The surface covered by this nanobody was an exposed β-strand of a Corynebacterium glutaredoxin, together with a neighbouring helix and loop. The structures and binding effects described here came from prediction, not experiment, and are best read as plausible estimates.

Target sequence: MKKVELMVRSTCGSCERVAGQIAPVVAKHGVQLALVDVDQDPELAAEYGDRVPVVVIDGEEFACWEVDNDDLDAELSN

Starting nanobody: QWQLVESGGGLVQAGGSLRLSCTASGFTLSNRLVGWYRQTAGNEREWVAFIVGERFAVYADSVKGRFTISRDNAKNTVYLQMNSLKPEDTAVYYCATDKGYPGRYWVDINYWGQGTPVTVSS

Here is the predicted structure of the unmutated complex.
């Protein structure tokens, strides 16, 4: 089963918008969605901190900053 | 024995306000994702809002600008302030939480309360 992670920071307004945008699509497929606060892990902060929000699917980056819901829907349909 | 208990529901006229509370016992809500959902008879449960950490809050479009989610960790409680209520907000409201740990918050909810009914009359 696919796992979707959204890399976020607590002070990131676009992270809030993207979380609300993708949550219905991920739920439609019965896929797990996690929000990951990168500031809790120095390695994640170094990798993603300047580029949040980042959508990661099964450990591989899918999109950053903006997400096309049709593309996400198609990817999760695989 | 972990429990979530919703309270604050009731009957209110359109345009009115209610504040729902979700209190946990047996575990702490701090550092957990807490969400509010609602359900009308014969329909699937609809997501309303969730909060992560102290201030990361996300709302469904249908309630944005009218509802505010907040938490009081000292009271182990999450609130949903519902203003400008409409008849279409009539539903049983549930709070729910994940098994998450600091820094990783699952939106796929595993623990639910029993629900608190809200009726908005015109």
């Amino acid at each position: 089963m696919k796992k979707v992670e959204l890399m976020v920071r607590s002070t990131c307004g676009s992270c809030e918008r993207v979380a609300g945008q993708i949550a219905p699509v991920v739920a439609k497929h019965g896929v797990q969605l996690a929000l990951v606060d990168v500031d809790q892990d120095p390695e994640l902060a170094a990798e993603y901190g300047d580029r949040v929000p980042v959508v990661v699917i099964d450990g591989e980056e899918f999109a950053c900053w903006e997400v096309d819901n049709d593309d996400l829907d198609a990817e999760l349909s695989n | 024995q972990w429990q979530l208990v919703e309270s604050g529901g009731g009957l209110v006229q359109a345009g009115g306000s209610l504040r729902l509370s979700c209190t946990a016992s047996g575990f702490t809500l701090s550092n957990r994702l807490v969400g509010w959902y609602r359900q009308t008879a014969g329909n699937e449960r609809e997501w309303v809002a969730f909060i992560v950490g102290e201030r990361f809050a996300v709302y469904a479009d249908s309630v944005k600008g009218r509802f505010t989610i907040s938490r009081d960790n000292a009271k182990n409680t999450v609130y949903l302030q519902m203003n400008s209520l409409k008849p279409e907000d009539t539903a049983v409201y549930y709070c729910a939480t994940d098994k998450g740990y600091p820094g990783r918050y699952w939106v796929d909810i595993n623990y639910w309360g029993q629900g608190t009914p809200v009726t908005v009359s015109s």

Residues are numbered sequentially along each chain, not by an antibody scheme. At the start, the binder's CDR3 loop made backbone hydrogen bonds with target Leu33, Leu35 and Asp37, while CDR2 lay between that strand and the helix. Each variant was made from the working design, the best so far, and compared with it.

The first variant changed Arg55 to Gln and Phe56 to Tyr in CDR2. Arg55 had grazed target Ser10, Thr11 and Glu16, and Phe56 had rested against target Val8, Ser10, Cys15, Glu16 and Leu35. Predicted affinity was lower, and both swaps were dropped. No reliable complex emerged. A hydroxyl may have been hard to bury in that partly hydrophobic patch, but the two swaps could not be judged separately.

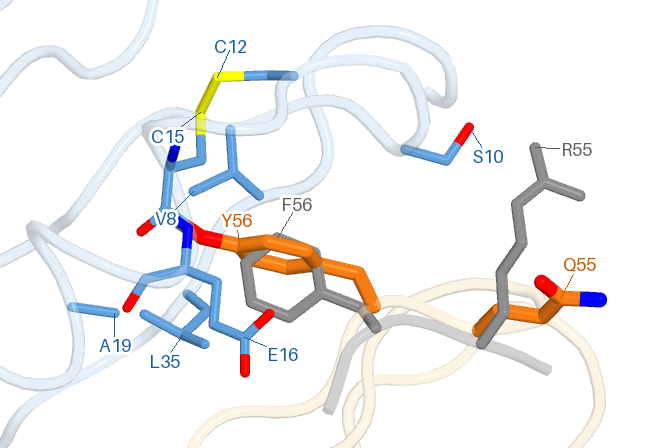
Arg55 to Gln and Phe56 to Tyr near target Val8, Ser10, Cys15, Glu16 and Leu35, with old side chains gray, new ones orange and target residues blue. Only one of the repeated predictions is pictured each time, with dashes for its possible hydrogen bonds; a bond that most other predictions lack is treated as absent in the text.

In CDR3, Asp108 to Thr replaced a residue that only brushed target Gln32 and Leu33. Computed binding went down, so the starting design stood. The variant's placement was uncertain, and such faint original contacts did not explain the loss.

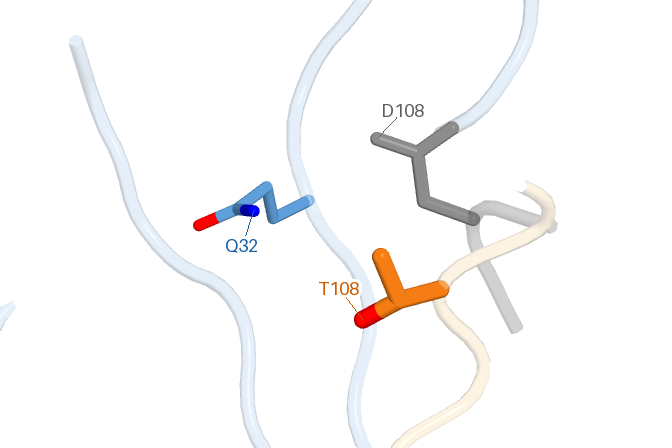
Asp108 to Thr beside target Gln32, overlaid on the earlier pose.

Phe56 to Leu and Val58 to Glu came together in CDR2. Phe56 had covered the patch around target Val8 and Cys15, and Val58 had leaned on target Ala19. The pair lowered predicted affinity and was discarded. No dependable binding mode remained. Shrinking the aromatic side chain or setting a charge against alanine's methyl group could each have been costly.

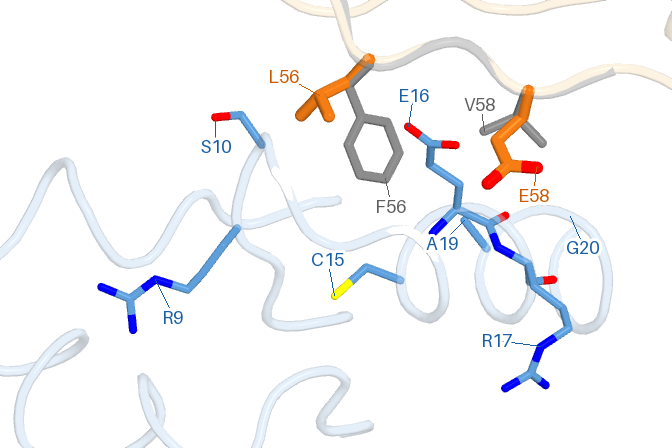
Phe56 to Leu and Val58 to Glu near target Cys15, Glu16 and Ala19, overlaid on the earlier pose.

Three adjacent CDR3 swaps followed: Arg104 to Ile, Tyr105 to Val and Trp106 to Tyr. Arg104 had formed a salt bridge with target Glu5 and touched target Val36, Tyr105 had bonded to the backbone of target Leu35, and Trp106 had covered target Lys3, Gln32, Leu33 and Ala34. Computed binding fell, and the set was not kept. The complex was too uncertain to inspect. Isoleucine cannot form the salt bridge, a plausible cost that this variant did not isolate.

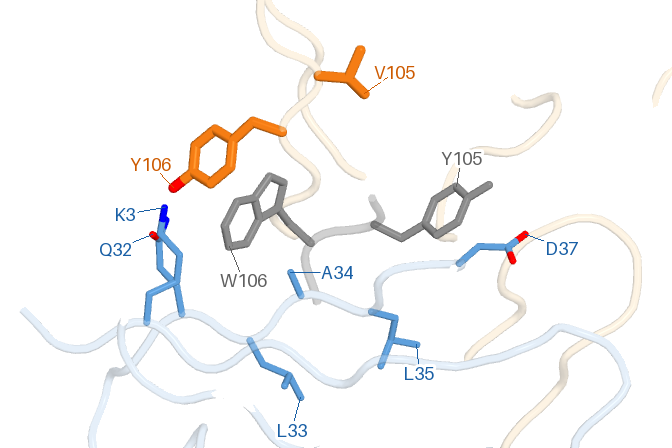
Tyr105 to Val and Trp106 to Tyr near target Lys3, Gln32, Ala34 and Leu35, overlaid on the earlier pose.

Asp108 to Tyr put an aromatic ring where CDR3 skimmed target Gln32 and Leu33. Predicted affinity came out lower, and Asp108 stayed. With no trustworthy placement of the binder, the cause remained open.

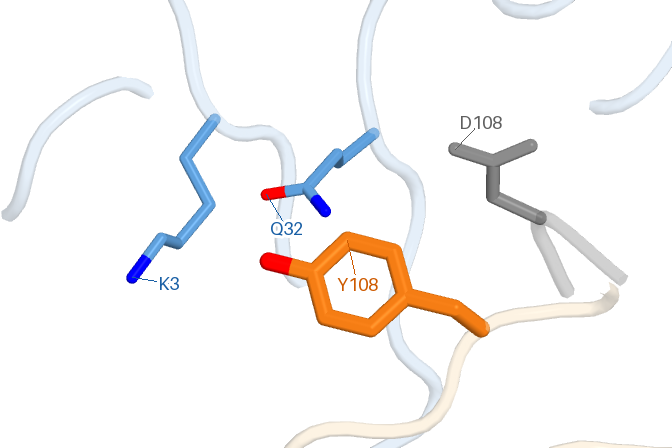
Asp108 to Tyr near target Lys3 and Gln32, overlaid on the earlier pose.

Gly103 to His added a side chain where CDR3 paired its backbone with that of target Asp37. Computed binding went down, and glycine was retained. The variant had no well-defined pose. Histidine may have crowded the strand or disfavored a backbone shape that glycine adopts easily.

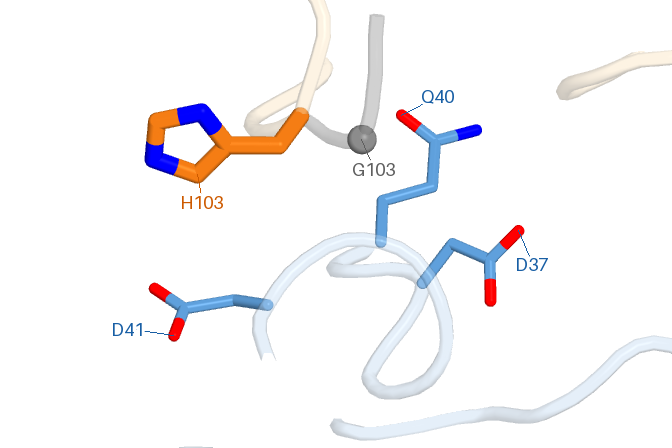
Gly103 to His near target Asp37, Gln40 and Asp41.

Trp106 to Tyr was tried alone, replacing the CDR3 indole that lay over target Lys3, Gln32, Leu33 and Ala34. Predicted affinity was higher, and this became the working design. Tyr106 rested on just target Gln32 and Ala34, so the smaller ring perhaps fitted better despite covering less. The earlier triple variant's loss therefore probably involved the swaps at binder positions 104 or 105.

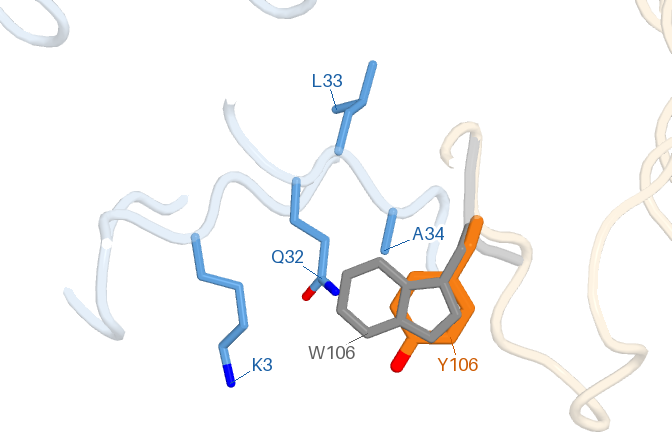
Trp106 to Tyr against target Lys3, Gln32, Leu33 and Ala34.

Pro102 to Gly altered a CDR3 residue with no lasting target contact. Computed binding dropped sharply, and proline stayed. No convincing complex formed. Proline restricts the backbone and glycine frees it, so the swap may have loosened the loop just ahead of its strand-pairing segment.

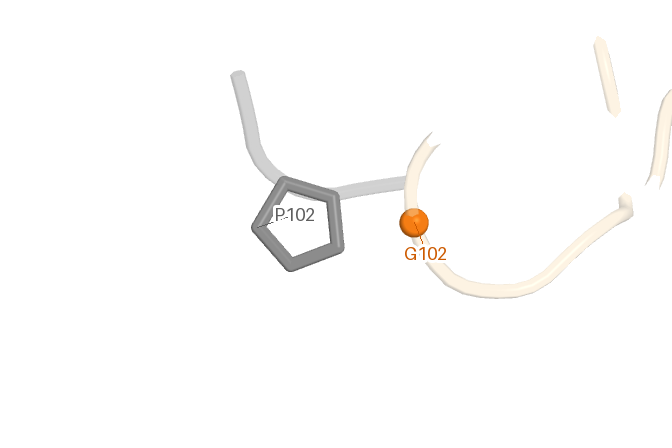
Pro102 to Gly overlaid on the earlier pose, with no target residue close enough to draw.

Tyr105 to His changed a CDR3 residue that now lay against target Leu35 as well as bonding to its backbone. Predicted affinity was much lower, and the swap was rejected. The binder could not be placed reliably. Histidine can make the same backbone bond, which suggested that the larger, less polar tyrosine ring itself mattered.

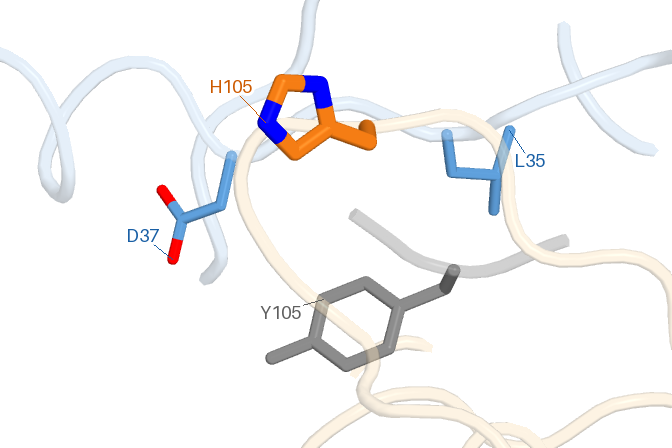
Tyr105 to His near target Leu35 and Asp37, overlaid on the earlier pose.

Further along CDR3, Ile109 to Phe replaced a residue that made no consistent contact with the target. Computed binding went up, and the swap was carried forward. Phe109 made none either, so contacts did not explain the gain. An effect on the loop's own packing was possible.

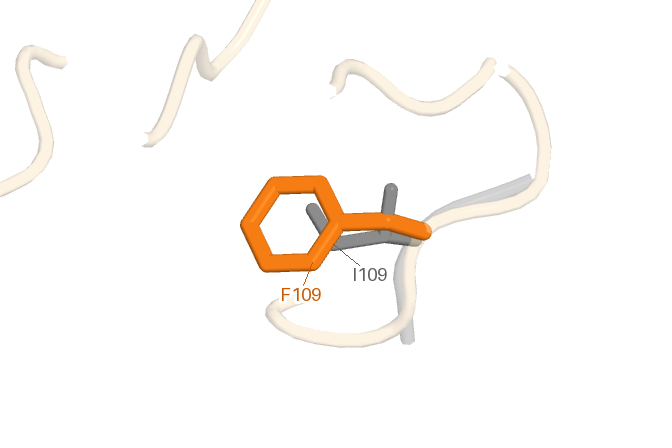
Ile109 to Phe, with no target residue close enough to draw.

The next variant combined Gly53 to Arg in CDR2 with Asp98 to Asn and Asp108 to Thr in CDR3. Of the old residues, only Asp108 reached the target, lightly, at Gln32. Predicted affinity rose, and all three entered the working design. Arg53 grazed target Asp37 and Gln40, Asn98 had no regular partner, and Thr108 still brushed target Gln32. Binder Phe56 regained contact with target Leu35, while framework Trp47 lost contact with target Gly20. Less negative charge may have suited this acidic target, but no single swap could be credited, and Asp108 to Thr alone had been unfavorable in the starting design.

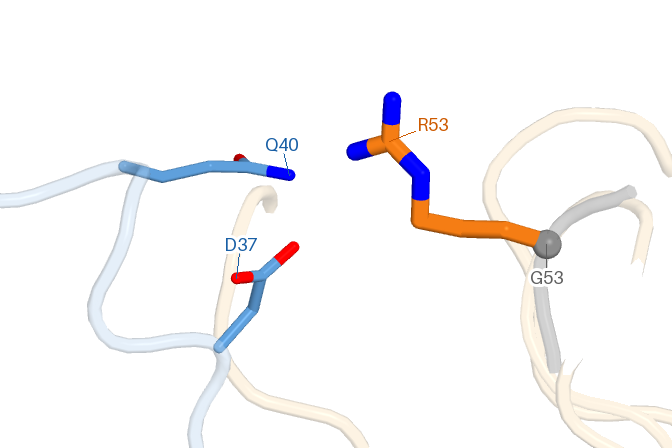
Gly53 to Arg near target Asp37 and Gln40.

Val52 to Met in CDR2 was paired with Gly100 to Pro in CDR3. Val52 had just reached target Leu35, and Gly100 had no persistent contact. Computed binding increased, and both were kept. Met52 settled against target Val8, Ser10 and Leu35, while Pro100 stayed off the interface. Binder Tyr105 gained a hydrogen bond to target Gln40 and lost its packing against target Leu35. Methionine's longer reach, a stiffer loop or both could have been responsible.

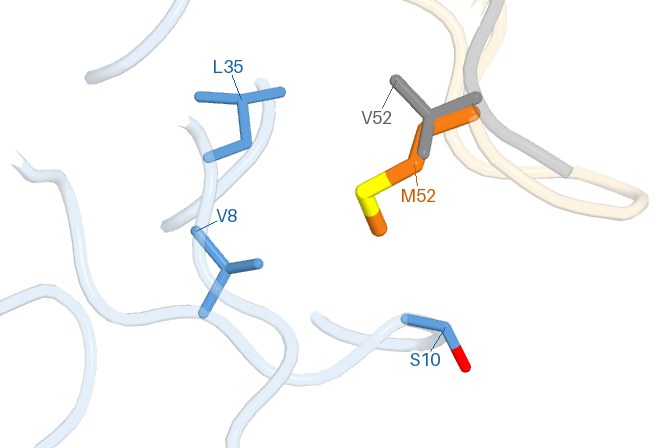
Val52 to Met near target Val8, Ser10 and Leu35.

Arg53 to Leu replaced a CDR2 side chain that by then formed a salt bridge with target Asp37. Predicted affinity was higher, and leucine was adopted. Leu53 lay against target Ser10 and Asp37, while binder Met52 gave up target Val8 and Ser10. Exposed salt bridges often contribute little because water competes for both charges, so compact packing may have been worth more here.

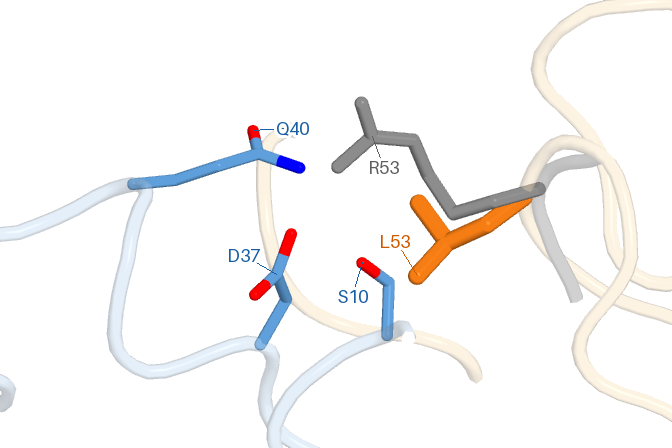
Arg53 to Leu near target Ser10, Asp37 and Gln40.

Phe56 to Met substituted a flexible chain for the CDR2 ring seated on target Val8, Ser10, Cys15, Glu16 and Leu35. Computed binding declined, and phenylalanine stayed. Met56 held target Val8, Cys15 and Glu16 but lost Ser10 and Leu35. Binder Trp47 regained target Gly20, but hydrogen bonds disappeared from binder Ala57 to target Glu16 and from binder Gly103 and Tyr105 to target Gln40. The ring seemed to help position both loops.

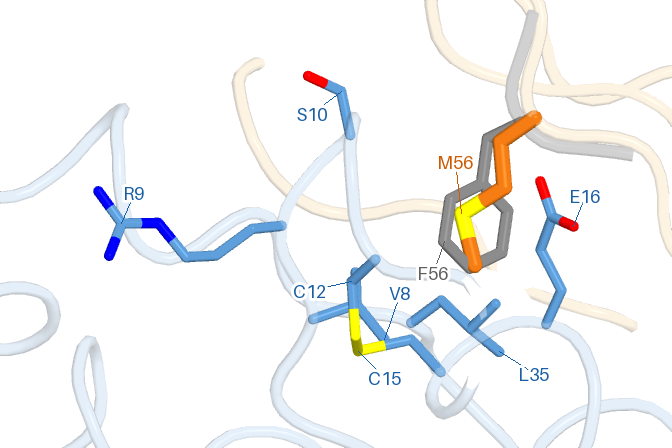
Phe56 to Met among target Val8, Ser10, Cys15, Glu16 and Leu35.

Thr108 to Glu lengthened the CDR3 side chain that lightly touched target Gln32. Predicted affinity was essentially unchanged, and the working design kept threonine. Glu108 formed a hydrogen bond with target Gln32, whose benefit may have been offset by the cost of ordering and partly desolvating a charged side chain.

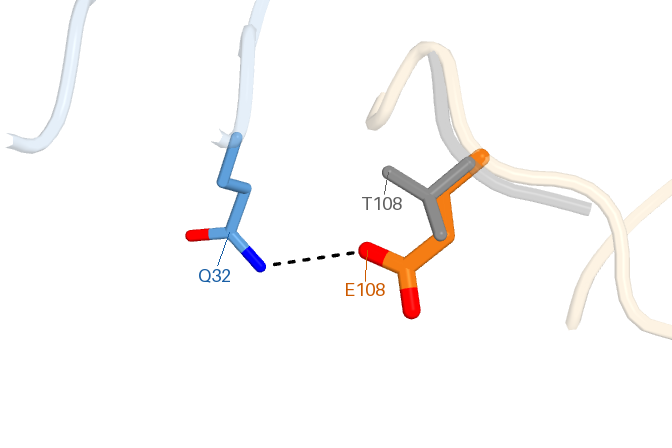
Thr108 to Glu beside target Gln32.

Phe56 to His put a different ring on the CDR2 residue spanning target Val8, Ser10, Cys15, Glu16 and Leu35. Computed binding went down steeply, and the swap was dropped. No credible pose was obtained. Taken with the other variants at this position, the result suggested that the patch favored a side chain both aromatic and nonpolar.

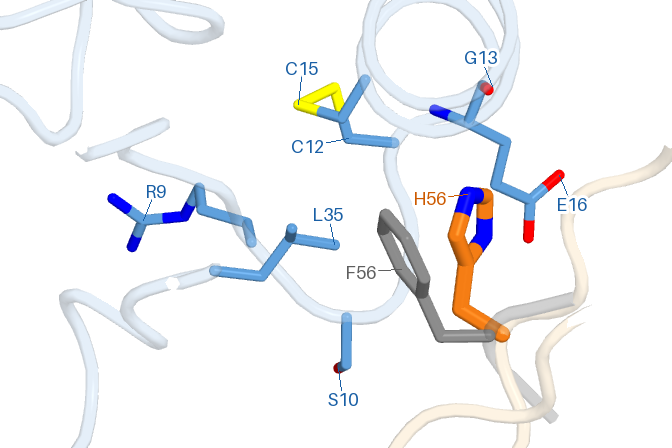
Phe56 to His near target Ser10, Cys15, Glu16 and Leu35, overlaid on the earlier pose.

Phe50 to Met changed another CDR2 ring, one pressed against target Leu35. Predicted affinity was far lower, leaving the working design as it was. The binding mode became uncertain. A flexible chain probably could not reproduce the broad, rigid face that phenylalanine offered the leucine.

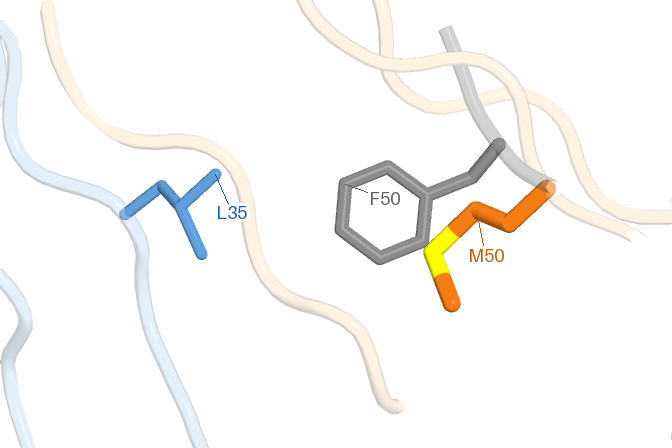
Phe50 to Met beside target Leu35.

Phe50 to Leu placed a branched side chain at the same contact with target Leu35. Computed binding decreased, and Phe50 was retained. Leu50 scarcely reached the target leucine, which suggested that size and shape mattered here as well as hydrophobicity.

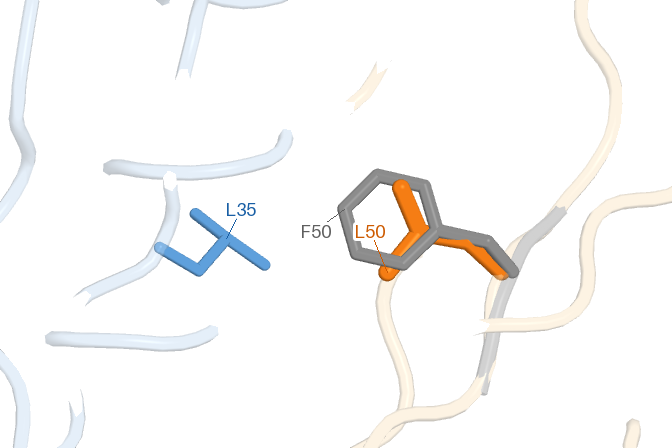
Phe50 to Leu beside target Leu35.

The best design overall was the one reached with Arg53 to Leu. Relative to the start, it carried Val52 to Met, Gly53 to Leu, Asp98 to Asn, Gly100 to Pro, Trp106 to Tyr, Asp108 to Thr and Ile109 to Phe. Its predicted affinity was far higher, and its interface was modelled with confidence.

Final nanobody: QWQLVESGGGLVQAGGSLRLSCTASGFTLSNRLVGWYRQTAGNEREWVAFIMLERFAVYADSVKGRFTISRDNAKNTVYLQMNSLKPEDTAVYYCATNKPYPGRYYVTFNYWGQGTPVTVSS

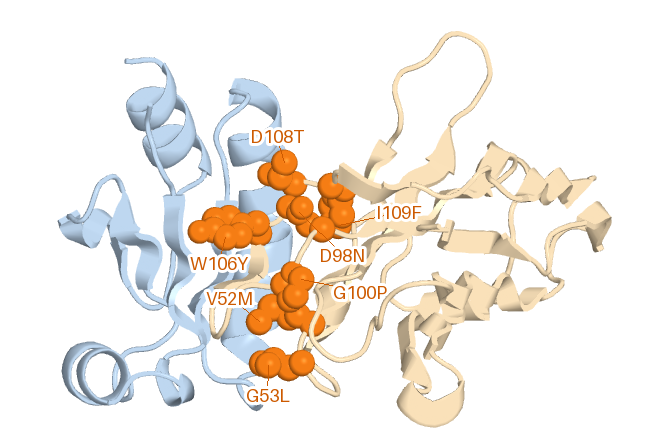
The whole final complex, with the target pale blue, the binder pale orange and side chains that differ from the start as orange spheres.

Against this target, the predictions favored a CDR3 that paired the backbones of Gly103, Tyr105 and Val107 with target Asp37, Leu35 and Leu33, with binder Arg104 bridging to target Glu5. In that loop they preferred proline at 102, glycine at 103, tyrosine at 105 and 106, and phenylalanine at 109. In CDR2 they favored a nonpolar cluster: Phe50, Met52 and Phe56 around target Leu35, Leu53 on target Ser10 and Asp37, and Val58 on target Ala19, although Met52 and Val58 were never tested alone. They disfavored smaller or more polar replacements for binder Phe50 and Phe56, and extra flexibility ahead of the paired strand. A salt bridge from binder position 53 was dispensable, and an added hydrogen bond from position 108 brought no predicted gain.